# Fitting a minibinder to the helical surface of a glyoxalase-family protein

How do you cover a surface where small and nonpolar residues lie among charged side chains and backbone groups that need hydrogen-bond partners? That is the problem at this site on a putative glyoxalase/bleomycin resistance protein/dioxygenase superfamily protein from Pseudomonadota. The binder is a 75-residue miniprotein.

Target sequence: MSDIVEAVNHTSFTASGPDFERLISFFTNGLAFRLLSRGPRDADGVQKTTGVEGADIEIAFIQAPGHKIELINYLSPDDRKRHNVRPCDHGFAHLAFDVFDIDAALGVNETYEFKRVYDPIEVSGGPNKGKFCAYTRDPNGITIELIGPRKK

Starting binder: SALEELKNMYKDFELFKKNGHIDAFAEVLPSKVRRLQEEYGNIKDPEVWKTVREYAEEVLKYSDSERLKEFLASI

Predicted structure:
């Protein structure tokens, strides 16, 4: 137990324009998670909080099982870049879901442009031994890992 | 309405078909209906349940999902 941190509040991903809408659809329509809220934020406050000059954003909050996901649509600045960081590069992060059937979950992910990096591999040790895992990655470099059994 | 939202939830079937993932849609369809029930409460409208059955039956023309078959039998 931490005397300083009470809880993890959320995980956030930045994806703008059509990618914002696709990610909302992925989590809500694809994975059947619940949309909690969606709307703009005060631009001055956002610029101060993020340190991004010219930032103007819309935020969506989505309730996953036991965890909140935040999606941020930057309307500005215009010089936004796609993230091209490999899993071995410093600063890389991903979110992992426990799933009931990894093959079905891969189908959902790929339907919303989260392409598998490789077919599921059986985990050989640790708390997930005997389950399968796979990374999926979208066009913005957002990585969702799936962990679960295969349906034979 | 619950019926309108159900029809909305089903629209993605064509996207799953185009991507070759009909089995994935079949696996999540019961979860979509459950989310509908959570949103609209205890749904008693027979037109909604008739539509759920029709959608499940249509998907099962393309998928062997045991979860969807069990779901259909339970309603």
């Amino acid at each position: 137990m931490s005397d300083i941190v009470e809880a993890v509040n959320h995980t956030s991903f930045t994806a703008s324009g059509p990618d914002f809408e696709r990610l909302i659809s992925f989590f809500t329509n694809g994975l059947a998670f619940r949309l909690l809220s969606r709307g703009p934020r005060d631009a001055d406050g956002v610029q101060k909080t993020t340190g991004v000059e010219g930032a103007d954003i819309e935020i969506a909050f989505i309730q996953a099982p036991g965890h909140k996901i935040e999606l941020i649509n930057y309307l500005s600045p215009d010089d936004r870049k796609r993230h091209n960081v490999r899993p071995c590069d410093h600063g890389f992060a991903h979110l992992a879901f426990d799933v009931f059937d990894i093959d079905a979950a891969l189908g959902v992910n790929e339907t919303y442009e989260f392409k598998r990096v490789y077919d599921p591999i059986e985990v050989s040790g640790g708390p997930n031994k005997g389950k399968f895992c796979a990374y999926t990655r979208d066009p913005n470099g957002i990585t969702i890992e799936l962990i679960g059994p295969r349906k034979k | 309405s619950a019926l309108e939202e159900l029809k909305n939830m089903y629209k993605d079937f064509e996207l799953f078909k185009k991507n070759g993932h009909i089995d994935a849609f079949a696996e999540v369809l019961p979860s979509k209906v459950r989310r509908l029930q959570e949103e609209y409460g205890n749904i008693k409208d027979p037109e909604v349940w008739k539509t759920v059955r029709e959608y499940a039956e249509e998907v099962l023309k393309y998928s062997d999902s045991e979860r969807l078959k069990e779901f259909l039998a339970s309603i």

Every structure here is modeled, and every verdict on binding is a prediction computed from the modeled interface, not a measurement.

The binder's first helix and the loop after it meet the target helix carrying Gly107, Val108, Glu110, Thr111 and Tyr112. Its second helix runs from target Ala104 toward target Asn29 and Phe33. All mutations are in the binder, and each mutant is made from, and compared with, the best design so far.

## The first helix, the loop and position 24

Lysine in place of His21 comes out about level in the prediction and is not kept. The loop histidine rests against target Gly107 and Glu110 and hydrogen-bonds to the glutamate. Lysine forms a salt bridge with that glutamate but also approaches target Arg116, so attraction and repulsion may cancel.

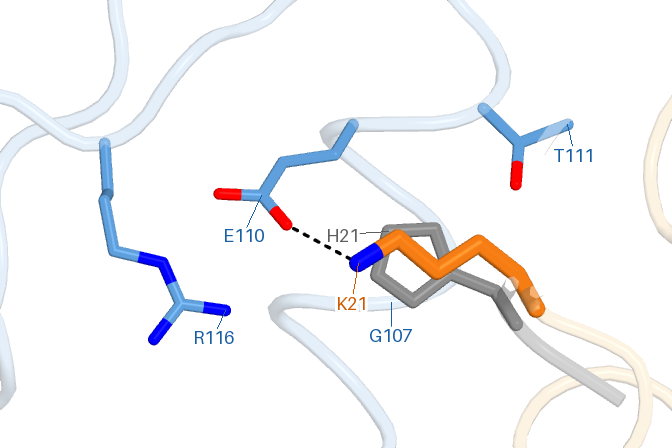
Lysine (orange) in place of His21 (gray), with target Gly107, Glu110, Thr111 and Arg116 in blue. Throughout, dashed lines are the polar contacts of just the one model drawn; the description keeps to bonds found in a majority of the models.

Tyrosine in place of Leu15 comes out far behind. From the first helix, leucine lies against target Thr111 and Tyr112, whereas the mutant cannot be placed reliably. The larger ring may not fit there.

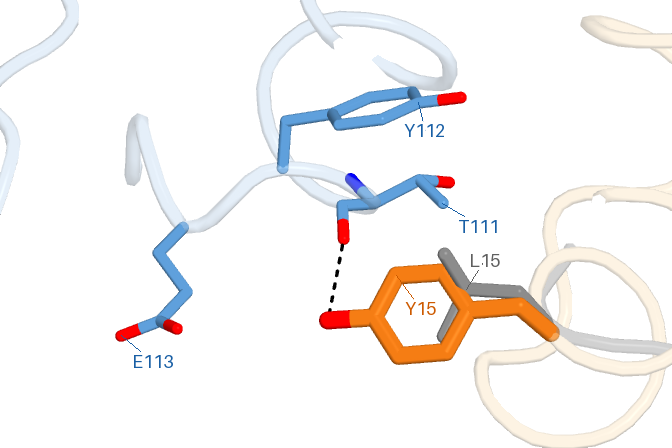
Tyrosine in place of Leu15, near target Thr111, Tyr112 and Glu113.

With serine in place of Asp12 and histidine in place of Phe16, the design falls far behind. In the first helix, Asp12 hydrogen-bonds to target Tyr112, while Phe16 covers target Val108, Thr111 and Tyr112. No dependable complex emerges, and either mutation could be responsible.

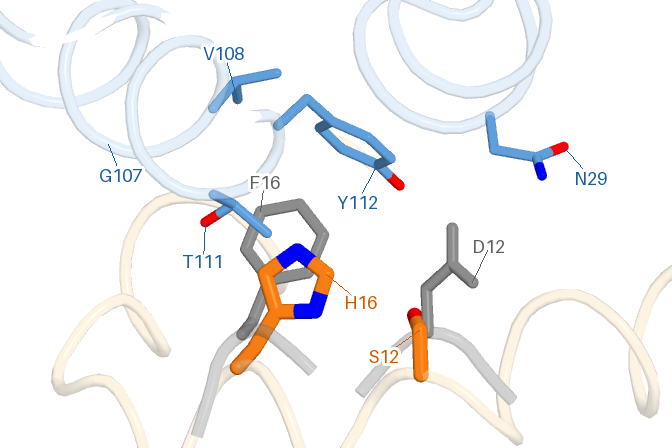
Serine and histidine in place of Asp12 and Phe16, laid onto the earlier pose beside target Asn29, Val108, Thr111 and Tyr112.

Threonine in place of Asp12, together with phenylalanine in place of Ala24, also lands far behind. Ala24, on the second helix, sits against target Ala104 and Gly107. A ring could crowd this meeting of small residues, but the mutant's placement is uncertain and the loss of Asp12 may matter too.

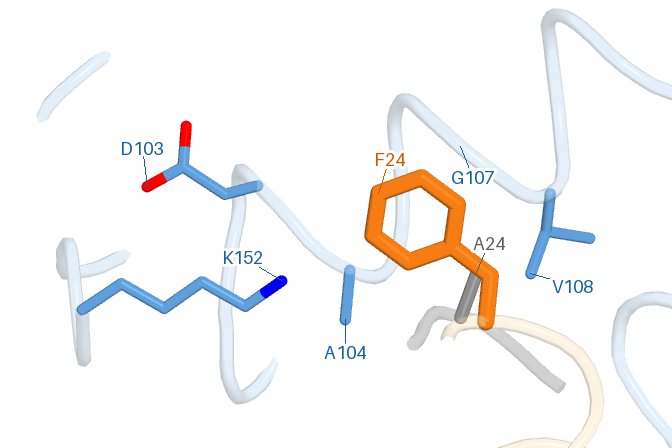
Phenylalanine in place of Ala24, near target Ala104, Gly107 and Val108.

The prediction puts threonine in place of Phe16 far behind. There is no trustworthy arrangement to inspect, but a short polar side chain probably cannot span target Val108, Thr111 and Tyr112 as the ring does.

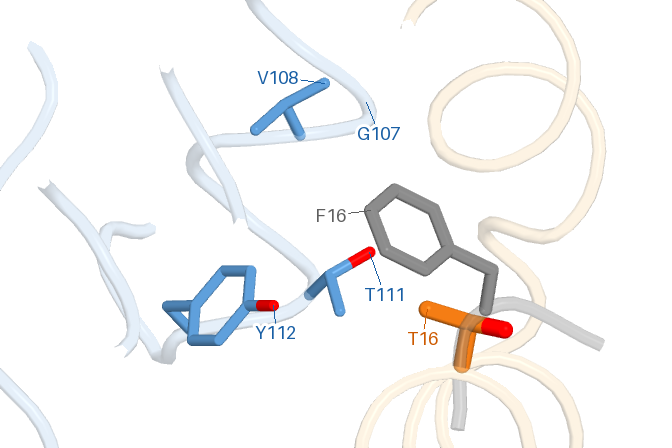
Threonine in place of Phe16, with target Val108, Thr111 and Tyr112.

Methionine in place of Ala24 comes out far behind as well. This single change leaves the docking unresolved, which suggests that even a flexible side chain is too large for the space by target Ala104 and Gly107.

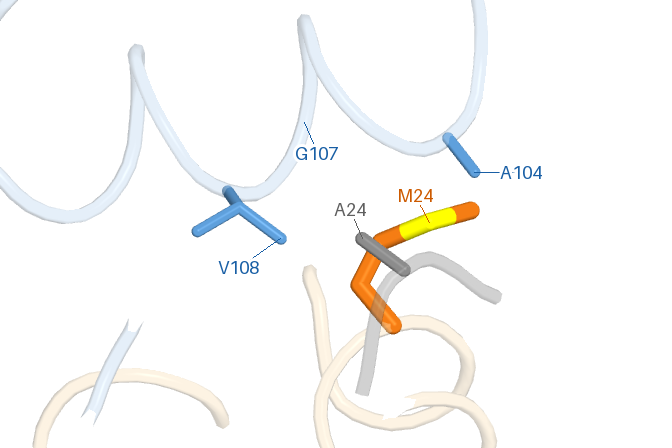
Methionine in place of Ala24, facing target Ala104, Gly107 and Val108.

Isoleucine in place of Leu15 comes out behind. The two are equally large and both nonpolar, so branching next to the backbone may disturb the helix or its fit against target Thr111 and Tyr112. The modeled complex is too uncertain to tell.

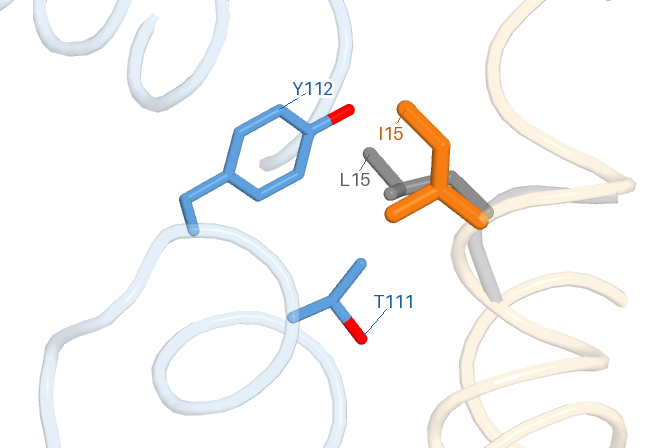
Isoleucine in place of Leu15, beside target Thr111 and Tyr112.

The mutant with asparagine in place of His21 finishes behind in the prediction. It has no well-defined position on the target. Asparagine can donate a hydrogen bond, but it may be too short to reach target Glu110 as histidine and lysine do.

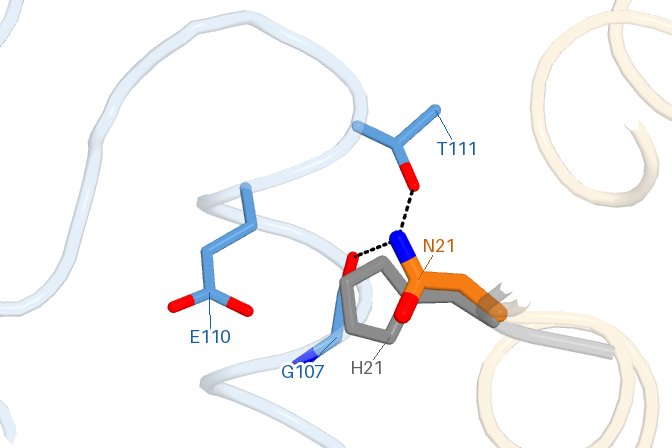
Asparagine in place of His21, near target Gly107, Glu110 and Thr111.

Arginine in place of His21 plus aspartate in place of Glu27 ends up far behind. Glu27, on the second helix, touches target Ala104 close to the like charge of target Asp101. Aspartate retains that charge, while arginine replaces the partner of target Glu110. With two changes and no reliable structure, the cause stays open.

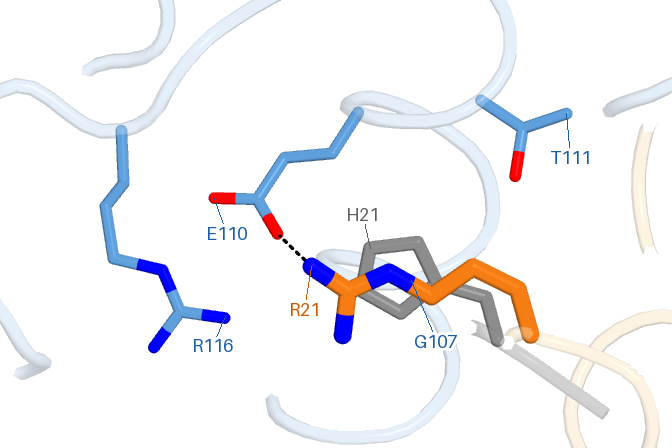
Arginine in place of His21, with target Gly107, Glu110, Thr111 and Arg116.

## The target's strand and helix face

Glutamine in place of Glu39 comes out ahead in the prediction and is carried forward. The glutamate, well along the second helix, has no steady partner, whereas glutamine lies against Arg34 on a target strand. Elsewhere, binder Asn8 gains a hydrogen bond to target Asn29, and binder Arg35 loses one to the backbone of target Thr28. Charge alone would favor glutamate near arginine, so the benefit may come from packing or a small shift in seating.

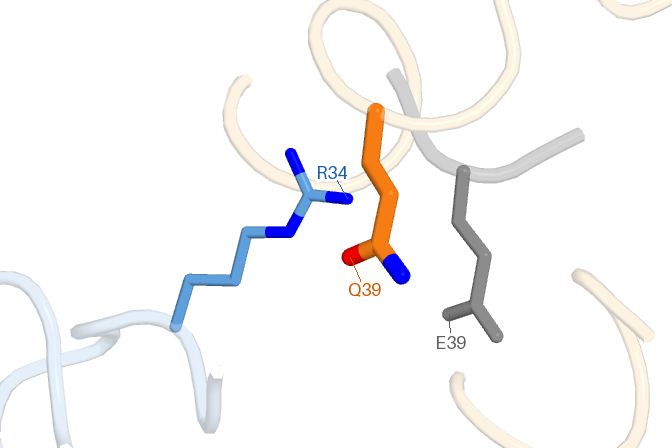
Glutamine in place of Glu39, beside target Arg34.

On this Gln39 design, arginine in place of His21 comes out far behind. The mutant finds no convincing placement. Since lysine is tolerated in the starting design, positive charge alone is an unlikely cause, and the bulkier guanidinium group may fit poorly near target Glu110 and Arg116.

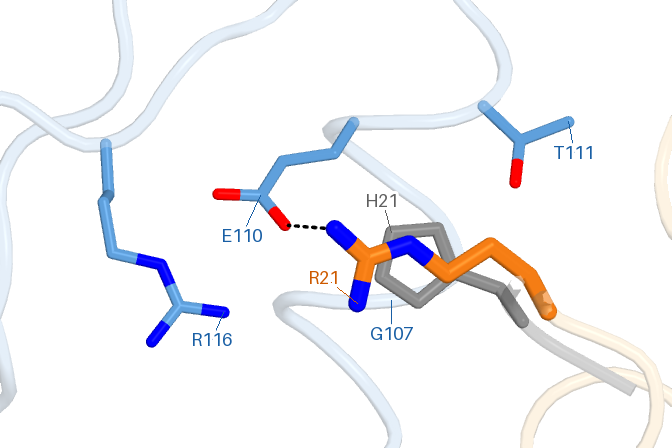
Arginine in place of His21, among target Gly107, Glu110, Thr111 and Arg116.

Serine in place of Phe16 drops the design far behind. As with threonine, the complex is poorly defined, consistent with a need for a large nonpolar surface over target Val108, Thr111 and Tyr112.

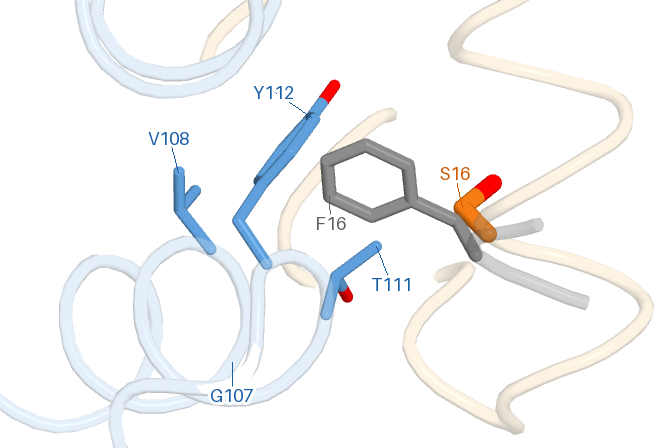
Serine in place of Phe16, laid onto the earlier pose by target Val108, Thr111 and Tyr112.

## Along the second helix

Leucine in place of Glu27 comes out far ahead in the prediction and joins Gln39 in the best design so far. Leucine only grazes target Asp101 and Ala104, so direct packing explains little, and relief of repulsion from the aspartate probably contributes. Binder Met9 also gains contact with target Asn29, while binder Lys32 moves its hydrogen bond from the backbone of target Asn29 to that of Thr28.

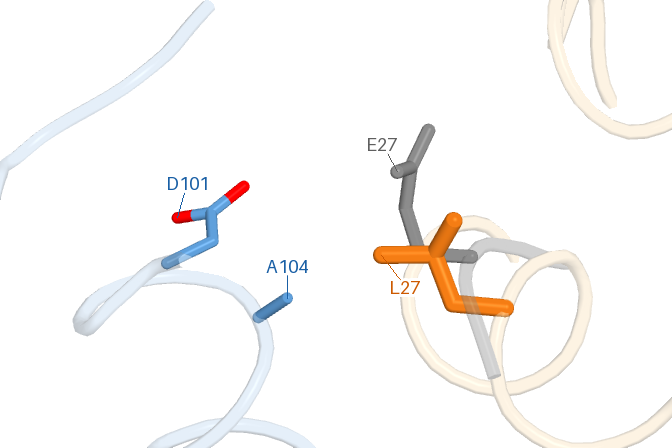
Leucine in place of Glu27, near target Asp101 and Ala104.

With methionine in place of Gln39, the mutant falls far behind. Glutamine rests on target Arg34, and the methionine version cannot be docked with confidence. The neutral, polar amide may suit the arginine's surroundings better than a nonpolar chain does.

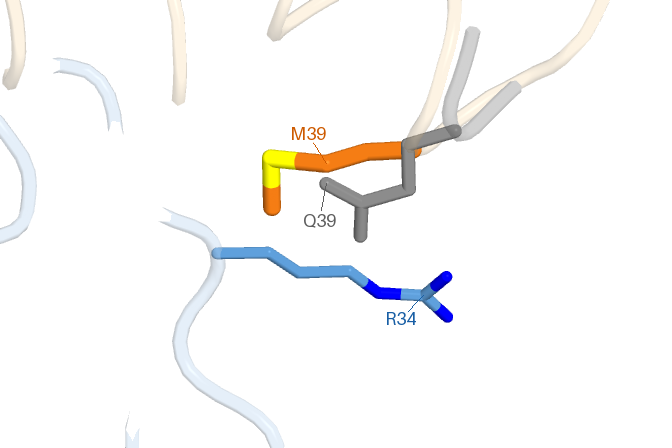
Methionine in place of Gln39, laid onto the earlier pose beside target Arg34.

Asparagine in place of Leu27 comes out far behind. Its placement is uncertain even though it is uncharged, so avoiding repulsion from target Asp101 seems insufficient. Leucine's nonpolar character or its stronger preference for a helix may also count.

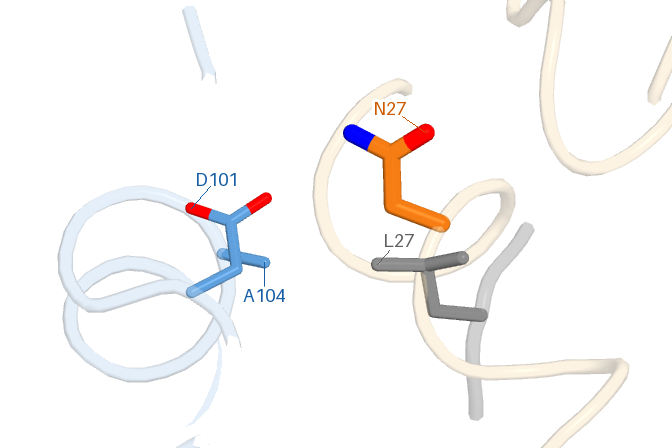
Asparagine in place of Leu27, with target Asp101 and Ala104.

Arginine in place of Leu27 likewise trails far behind in the prediction. It leans on target Ala104 but forms no salt bridge with target Asp101. Binder Met9 and Gln39 lose their respective contacts with target Asn29 and Arg34, suggesting that this position influences how the whole binder sits.

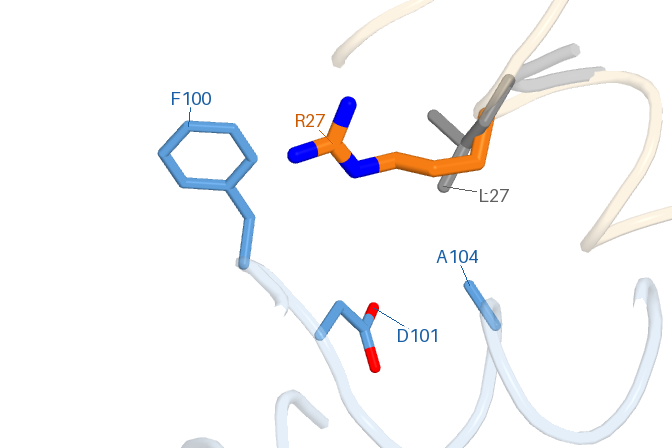
Arginine in place of Leu27, near target Phe100, Asp101 and Ala104.

Alanine in place of Ser31 with phenylalanine in place of Lys32 comes out ahead, and both are kept. Position 31 only brushes target Ala32 before and after. Phe32 trades lysine's hydrogen bond to the target Thr28 backbone for packing against target Asn29 and Ala32, while binder Arg35 gains contact with target Phe33 and a hydrogen bond to its backbone. Both the ring's coverage and alanine's helix preference could help, and no mutant separates them.

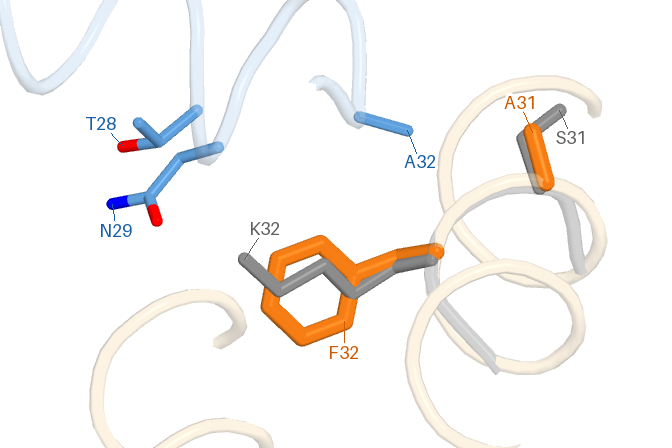
Alanine and phenylalanine in place of Ser31 and Lys32, beside target Thr28, Asn29 and Ala32.

## The first helix at target Thr111

Aspartate in place of Leu15 with alanine in place of Asn19 comes out roughly even and is not adopted. Both original residues contact target Thr111, and leucine also reaches target Tyr112. Their replacements merely skim the threonine, so those contacts appear dispensable in this design.

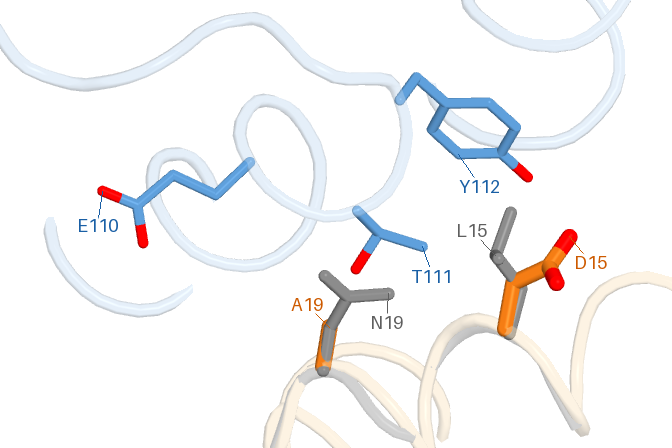
Aspartate and alanine in place of Leu15 and Asn19, near target Glu110, Thr111 and Tyr112.

Asparagine in place of Leu15 is also about level in the prediction, so leucine stays. Asparagine hardly reaches target Thr111, and binder Asn19 loses its contact there. The setbacks with tyrosine and isoleucine may therefore reflect awkward shape more than lost packing, although the starting design could simply be less forgiving.

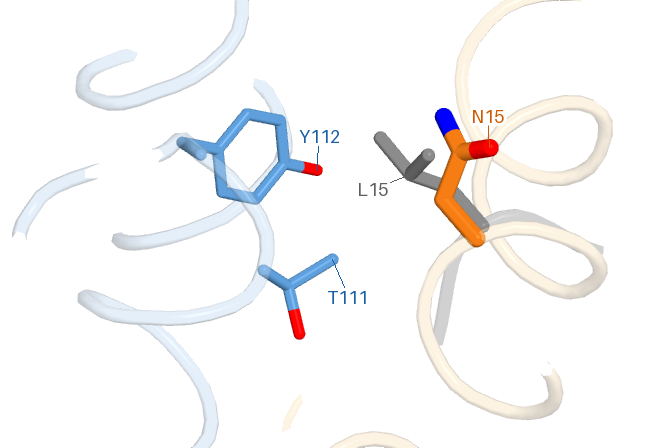
Asparagine in place of Leu15, beside target Thr111 and Tyr112.

## The whole interface

The best design overall carries Leu27, Ala31, Phe32 and Gln39. It comes out far ahead of the start in the prediction, with a confidently modeled interface.

Final binder: SALEELKNMYKDFELFKKNGHIDAFALVLPAFVRRLQEQYGNIKDPEVWKTVREYAEEVLKYSDSERLKEFLASI

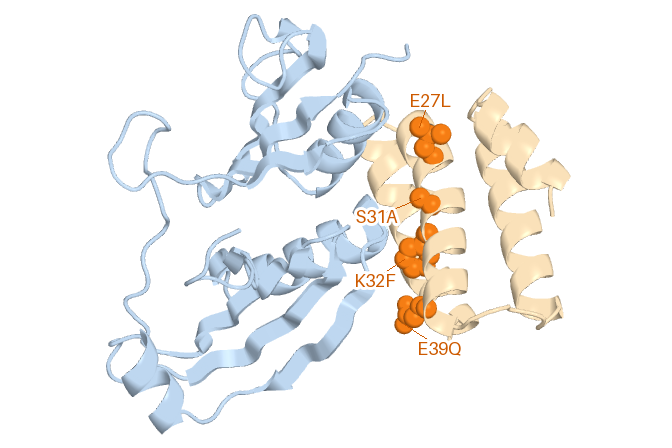
The final complex, with the target pale blue, the binder pale orange and side chains that differ from the start as orange spheres.

Against the target's helix, the predictions favor a large nonpolar ring at binder position 16 to cover target Val108, Thr111 and Tyr112, and a small alanine at 24 opposite target Gly107. Histidine at 21 pairs with target Glu110, and lysine does about as well. Binder Asp12 hydrogen-bonds to target Asn29 and Tyr112, though it is never changed alone.

Along the second helix, they favor leucine at 27 near target Asp101, alanine and phenylalanine together at 31 and 32, and glutamine at 39 against target Arg34. Binder Arg35, never varied, adds a hydrogen bond to the target Phe33 backbone.

The predictions argue against small polar residues at 16, bulk at 24, arginine or asparagine at 21 or 27, glutamate at 27 or 39, and methionine at 39. Position 15 accepts short polar side chains in the final design, but tyrosine and isoleucine are disfavored there in the starting one.